# Minibinder mutations against nucleoside 2-deoxyribosyltransferase

The target was nucleoside 2-deoxyribosyltransferase from Candidatus Marinimicrobia.

Target sequence: MTAYLSGAMEYSPDQGRGWRQEVSLLLKERLGHEVFNPNEEINQILSDEEELHFREWKENDEEKFKTIMNRIIDRDLRHLTEKSDYVICKWDEYAVKGGGTHGEITVAYYHKIPVFLLSEMPRNRISSWILGCSENIFFDVESLLLELEIRYKK

Starting binder sequence: NRFETAQEQYVREVKESGDFTSPEDRETLQRILGALLREIAQQGANTARSTVQAAADAIEILEKMARQ

Backbone model:
């Protein structure tokens, strides 16, 4: 089983690294599941120069910026749709601001890939679209892992 | 129920089986109850009705298991 870890990167203070590292370890140790973390392996699709500068190009070189973003989006969505069995999506104030997480959840839903929300926000503060695309919602890591154990370990 | 979690489904299936003798079920239900109670405490009025019902059912089953 392979999990896709979706959540805010651009607007998040640590680019969403902390929760992805914690969840990755627990999925591997408790379930033996593989994990795709979009934070990792970015240097396989971007040069050091591209990685360092592409956000500046958002302001001053739209063609370069779009070329780089298309490459990232294509990698992420290809892995999501072709290699992932389920999605874990961290839902927090940073995910609300970013468009990428919304897009990934919607694509997962359309491809019938279950999305499990790990939310810092109460249910009534999450949009109807996101809840509708998602299989279930959880509010702590242990509750989420228990769900996955029951669902996938059998 | 297509909208219930696997945790909630587990509780419902044990209840429907009528078999309260499994040590594995007891352990799993204790973990499920802990998770459901944490959600209820955190979400309050925002908690889904199915979550509250599953917690009540898990408590009832665990009480029956404890009576031997």
């Amino acid at each position: 089983m392979t999990a896709y870890l979706s959540g805010a990167m651009e607007y998040s203070p640590d680019q969403g690294r902390g929760w992805r590292q914690e969840v990755s370890l627990l999925l591997k140790e408790r379930l033996g599941h593989e994990v795709f973390n979009p934070n990792e392996e970015i240097n396989q699709i971007l040069s050091d120069e591209e990685e360092l500068h592409f956000r500046e190009w958002k302001e001053n070189d739209e063609e370069k910026f779009k070329t780089i973003m298309n490459r990232i989006i294509d990698r992420d969505l290809r892995h999501l749709t072709e290699k992932s069995d389920y999605v874990i999506c961290k839902w927090d104030e940073y995910a609300v601001k970013g468009g990428g997480t919304h897009g990934e959840i919607t694509v997962a839903y359309y491809h019938k890939i279950p999305v499990f929300l790990l939310s810092e926000m109460p249910r009534n503060r999450i949009s109807s679209w996101i809840l509708g695309c998602s299989e279930n919602i959880f509010f702590d890591v242990e509750s989420l892992l228990l769900e996955l154990e029951i669902r996938y370990k059998k | 129920n297509r909208f219930e979690t696997a945790q909630e489904q587990y509780v419902r299936e044990v209840k429907e089986s009528g078999d309260f003798t499994s040590p594995e079920d007891r352990e799993t239900l204790q973990r499920i109850l802990g998770a459901l109670l944490r959600e209820i405490a955190q979400q309050g009025a925002n908690t889904a009705r199915s979550t509250v019902q599953a917690a009540a059912d898990a408590i009832e089953i665990l009480e029956k298991m404890a009576r031997q």

All structures and binding effects described here were computed, not measured.

Trial 1. A35S/A48L changed two alanines of the starting binder: A35, in helix 2, rested against target S143, while A48, in a loop, made no lasting contact. The variant showed improved predicted binding and became the reference. S35 added a hydrogen bond to target S143, L48 lay against target R123, and binder I32 picked up target L146. A small hydroxyl probably suited the neighboring serine, and leucine could cover the aliphatic part of the arginine, but their contributions were not separated.

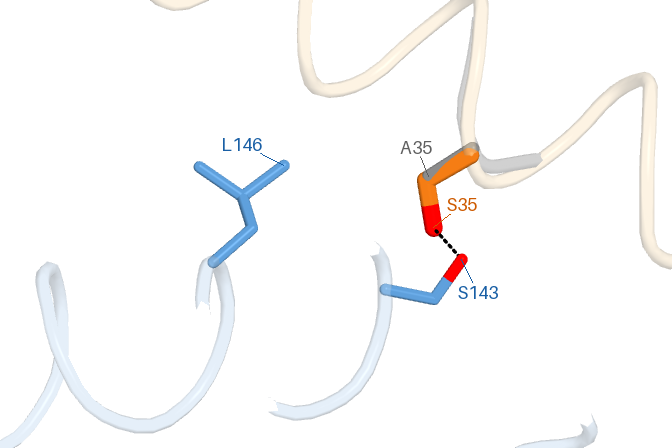
A35S near target S143 and L146, with the old side chain in gray, the new one in orange and target residues in blue. Throughout, dashed lines are the polar contacts of just the one model drawn; only those that persist from model to model count as bonds in the text.

Trial 2. E4K/S35K replaced a loop glutamate that grazed target N136 and the serine bonded to target S143. The variant was predicted to engage the target far less strongly than the reference. It could not be placed reliably on the target. Lysine may have been too long for the space that alanine and serine had fitted, though the charge reversal at position 4 could also have mattered.

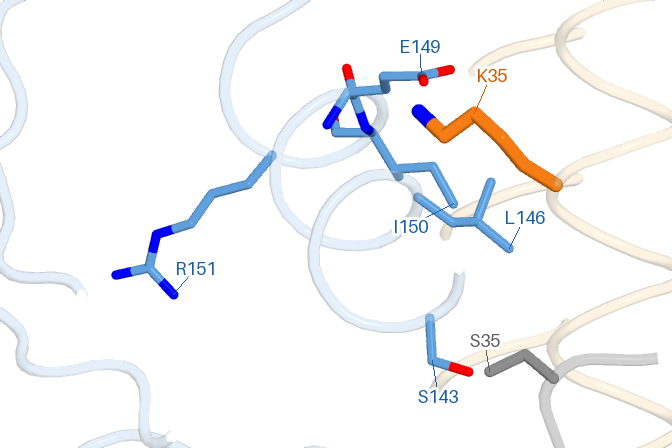
S35K overlaid on the reference pose, with target S143, L146 and E149.

Trial 3. Y10K/R38H/Q43A altered both of the first two helices. Y10 brushed target I150, R38 formed a salt bridge with target D140 and a hydrogen bond with S143, and Q43 lay against target P122 and F139 while bonding to the R123 backbone. The modelled variant bound much less tightly than the reference. H38 still touched and hydrogen-bonded to D140, but the salt bridge and S143 bond were gone, and neither K10 nor A43 held the target. Shortening two well-connected side chains was the likely cost.

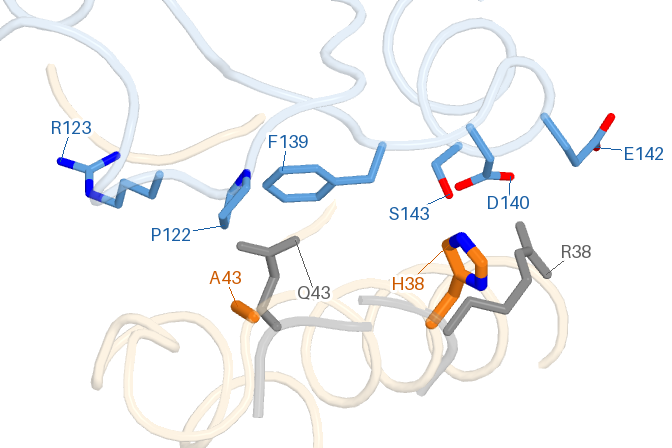
R38H/Q43A with target P122, R123, F139, D140 and S143.

Trial 4. T5Y/Q42V changed a loop threonine resting on target N136 and a helix 2 glutamine at the fringe of target F139 and D140. Predicted affinity fell sharply, and no dependable binding arrangement emerged. Tyrosine may have crowded the target strand, or the β-branched valine may have been a poor fit for the helix.

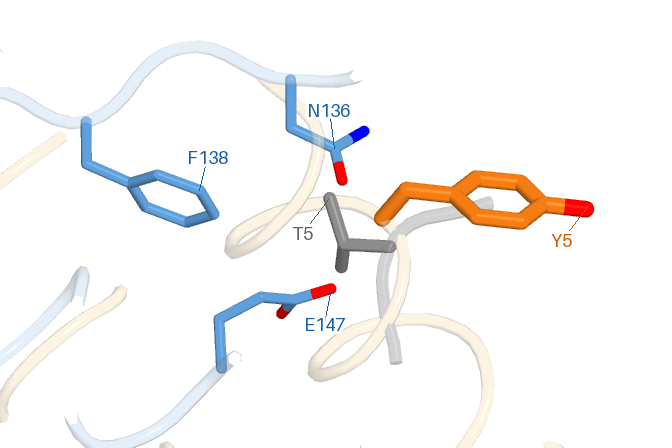
T5Y overlaid on the reference pose, with target N136, F138 and E147.

Trial 5. R38A/E39R replaced the arginine paired with target D140 and S143 and the glutamate lying against target F139. In the prediction, this mutant looked like a step backward. A38 only skimmed its former partners, and R39 lay against target F138 instead of F139. Binder T5 gained target E147, but I32 lost target L146 and Q43 lost target P122 and R123. The new arginine apparently did not make up for the missing salt bridge and the weakened neighboring contacts.

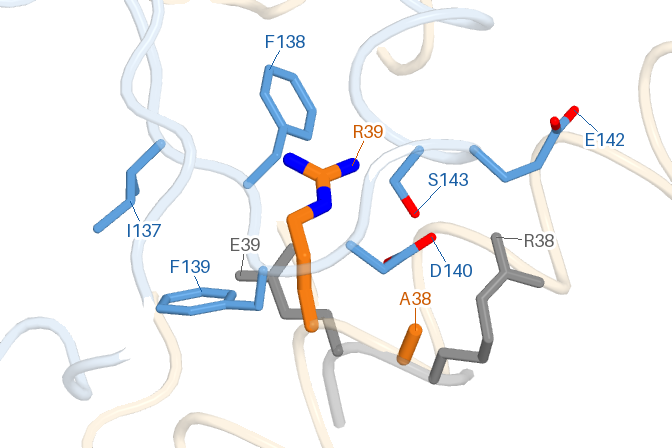
R38A/E39R with target F138, F139, D140 and S143.

Trial 6. R31T/E39R paired the same mutation of the F139-facing glutamate with another in helix 2. Binder R31 formed salt bridges with target E142 and E149 and touched L146, although it sat near the like-charged target R30. The variant was expected to attach far less firmly. T31 kept only L146, and R39 again moved to F138. Binder Q42 gained a hydrogen bond to target D140, while I32 and S35 lost packing against the target helix. The lost salt bridges probably outweighed any relief from repulsion by R30.

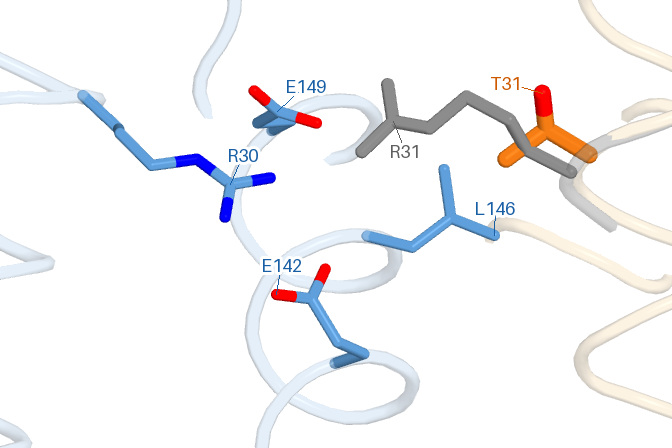
R31T with target R30, E142, L146 and E149.

Trial 7. R38Y/Q43L replaced the arginine that bonded to target D140 and S143 and the glutamine that reached target P122, R123 and F139. The variant showed greatly reduced predicted binding. Y38 merely leaned on D140, L43 kept only F139, and binder N46 lost its hold on target N124. Together with trial 3, this suggested that bulk could not substitute for the charge and hydrogen bonding of this pair.

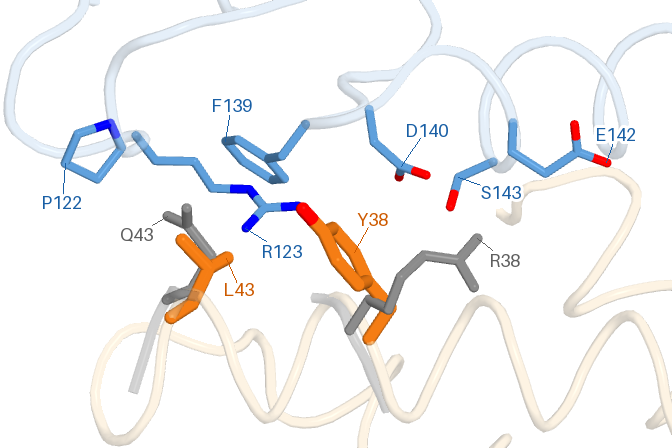
R38Y/Q43L with target P122, R123, F139, D140 and S143.

Trial 8. L37Q/R67A changed residues in helices 2 and 3, neither of which had a persistent contact with the target. The variant was predicted to engage the target more strongly and became the reference, carrying A35S/A48L with it. Q37 and A67 also stayed clear of the target, so the contacts did not explain the gain. An effect on the binder's own fold or charge was possible.

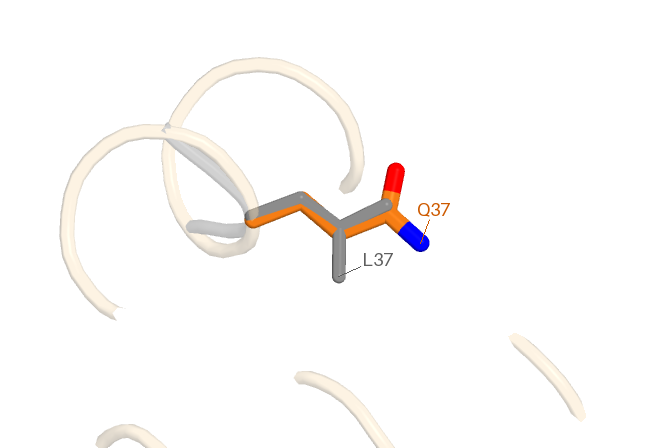
L37Q, with no target residue near enough to be drawn.

Trial 9. S35W/E39S replaced the serine bonded to target S143 and the glutamate against target F139. The modelled variant bound far less tightly than the reference and had no trustworthy placement. As in trial 2, a large residue at position 35 may have kept helix 2 from settling against the target. Serine at 39 would also have offered less surface to F139.

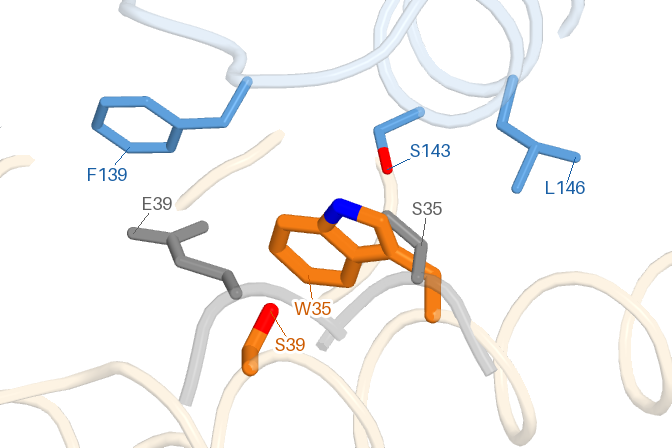
S35W/E39S with target F139, S143 and L146.

Trial 10. T5H/Q42V changed the threonine on target N136 and the glutamine that, in this reference, lay against target F139. Computed affinity decreased steeply, and the binder's position was left uncertain. This echoed trial 4, but both variants combined a ring at position 5 with valine at 42, so neither mutation could be singled out.

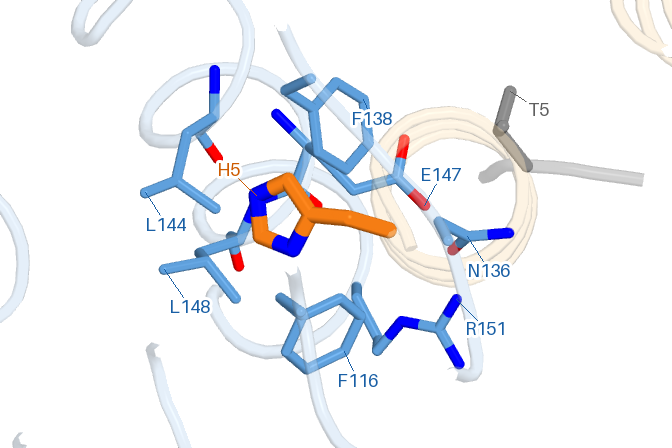
T5H overlaid on the reference pose, with target N136, F138, E147 and R151.

Trial 11. Q7K/E39M replaced the glutamate on target F139 and a central residue of helix 1. Binder Q7 hydrogen-bonded to the target S143 backbone, bonded to target E147 through both side chain and backbone, and nestled against L146, E147 and I150. The mutant looked like a large step backward in the prediction, with no reliable complex. Lysine could in principle pair with E147, but it cannot both donate and accept hydrogen bonds as an amide does. That was a plausible cause, although E39M may have contributed.

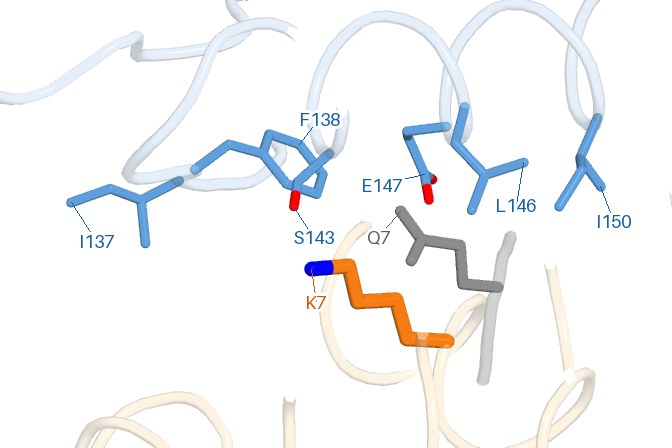
Q7K overlaid on the reference pose, with target S143, L146, E147 and I150.

Trial 12. T5V/Y10F removed a hydroxyl from both the threonine on target N136 and the tyrosine that grazed target I150. The binder was expected to attach much less firmly, and its placement was again unresolved. Valine is about the size of threonine, so crowding could not account for every position 5 variant. The threonine hydroxyl may have mattered, but the contacts did not show how, and Y10F was not tested alone.

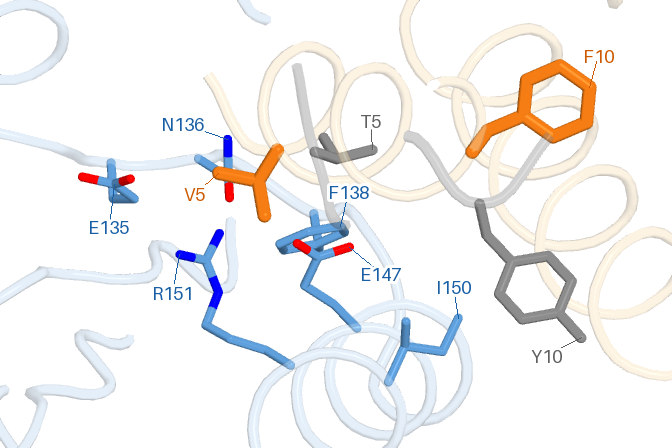
T5V/Y10F overlaid on the reference pose, with target N136, F138, E147 and I150.

Trial 13. R31Y/Q42V replaced the arginine bridging target E142 and E149 and the glutamine against target F139. The variant showed strongly reduced predicted binding. Y31 still touched target L146 and V42 still touched F139, but the salt bridges disappeared. Binder Q7 also lost a hydrogen bond to target E147, and Q43 lost target P122. As in trial 6, position 31 seemed to need its positive charge, though Q42V had appeared only in poorly faring variants and could share the blame.

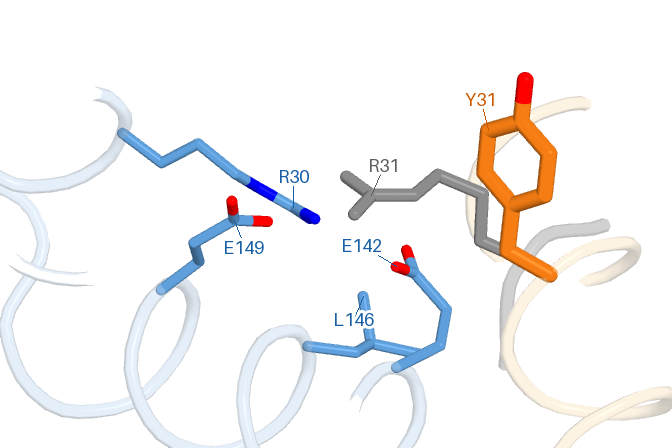
R31Y with target R30, E142, L146 and E149.

Trial 14. F3M/Q42P changed a loop phenylalanine in slight contact with target N136 and the glutamine on target F139. The variant was predicted to engage the target far less strongly than the reference. M3 nevertheless gained contact with target E135 and a backbone hydrogen bond to N136, while P42 no longer held the target. Proline lacks the backbone NH that a helix relies on, so distortion of helix 2 was the likelier cause.

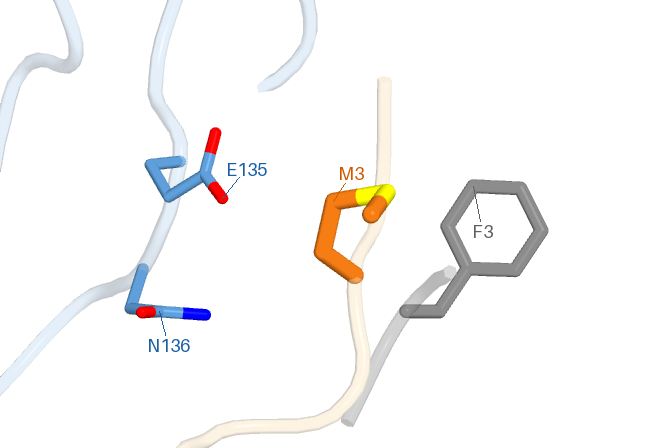
F3M with target E135 and N136.

Trial 15. F3W/A6Q enlarged the phenylalanine near target N136 and a helix 1 alanine, which lay against target I150 and R151 and bonded through its backbone to E147. The modelled variant bound about as tightly as the reference, and neither mutation was carried forward. W3 reached target L131, while Q6 kept the alanine's contacts and added packing against E147. The extra contacts brought no evident net benefit, although opposing effects could have cancelled.

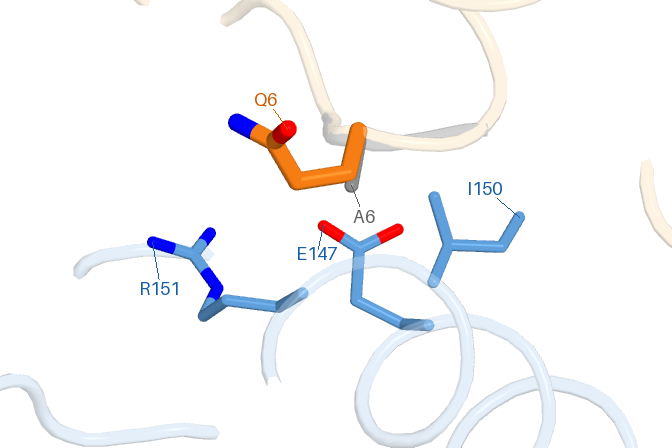
A6Q with target E147, I150 and R151.

Trial 16. F3W/Q42T/V52K changed the phenylalanine grazing target N136, the glutamine on target F139 and a helix 3 valine that had no regular target contact. Predicted affinity increased, and the variant became the reference. W3 lay against target L131 and now also formed a backbone hydrogen bond to N136, while T42 and K52 made no lasting contacts. The larger ring may have helped anchor the loop, but F3W had brought no gain alongside A6Q and could not be credited alone. Since T42 is β-branched and gave up F139, neither branching nor that contact readily explained the earlier Q42V results.

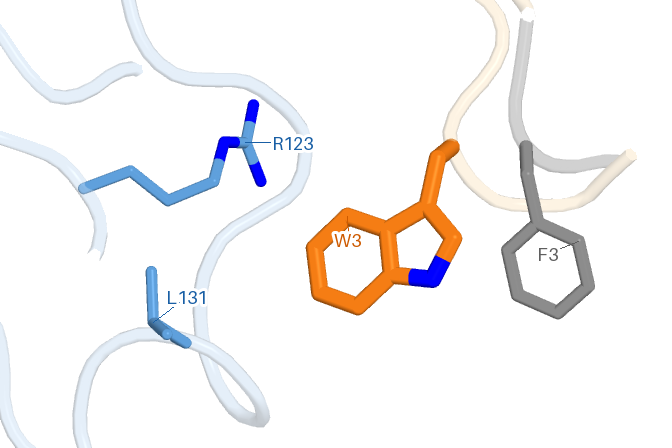
F3W with target R123 and L131.

The trial 16 variant was the best design overall, carrying F3W/A35S/L37Q/Q42T/A48L/V52K/R67A. It was predicted to bind far better than the starting binder, with a confidently modelled interface.

Final binder sequence: NRWETAQEQYVREVKESGDFTSPEDRETLQRILGSLQREIATQGANTLRSTKQAAADAIEILEKMAAQ

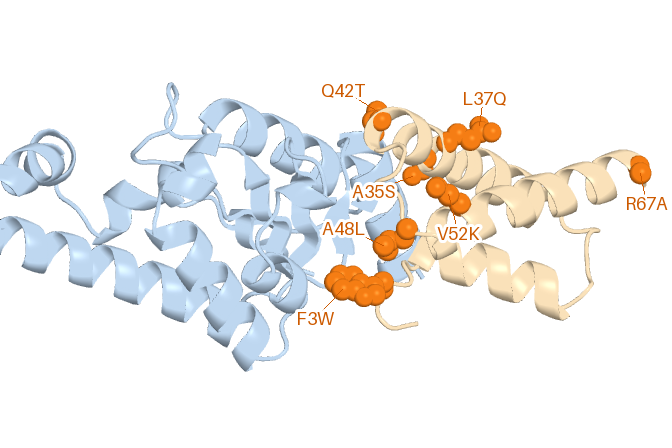
The final complex, with the target in pale blue, the binder in pale orange and side chains that differ from the start as orange spheres.

The predictions favored a binder that met the target's acidic residues with long, positive side chains: R31 for target E142 and E149, and R38 for target D140. They also favored glutamines at binder positions 7 and 43, which combined packing with hydrogen bonds, Q7 to target S143 and E147 and Q43 to the target R123 backbone. Position 35 suited a small residue, with serine able to bond to target S143. T5 and E39 were best retained against target N136, F138 and F139, while A6 and I32 covered target I150. At the edges, the best design placed W3 on target L131, N46 on target N124 and L48 on target R123.

The predictions disfavored removing either arginine, replacing either glutamine, adding bulk at 35, substituting T5 or E39, and placing valine or proline at 42. Every trial combined mutations, so these preferences remained inferences about individual positions.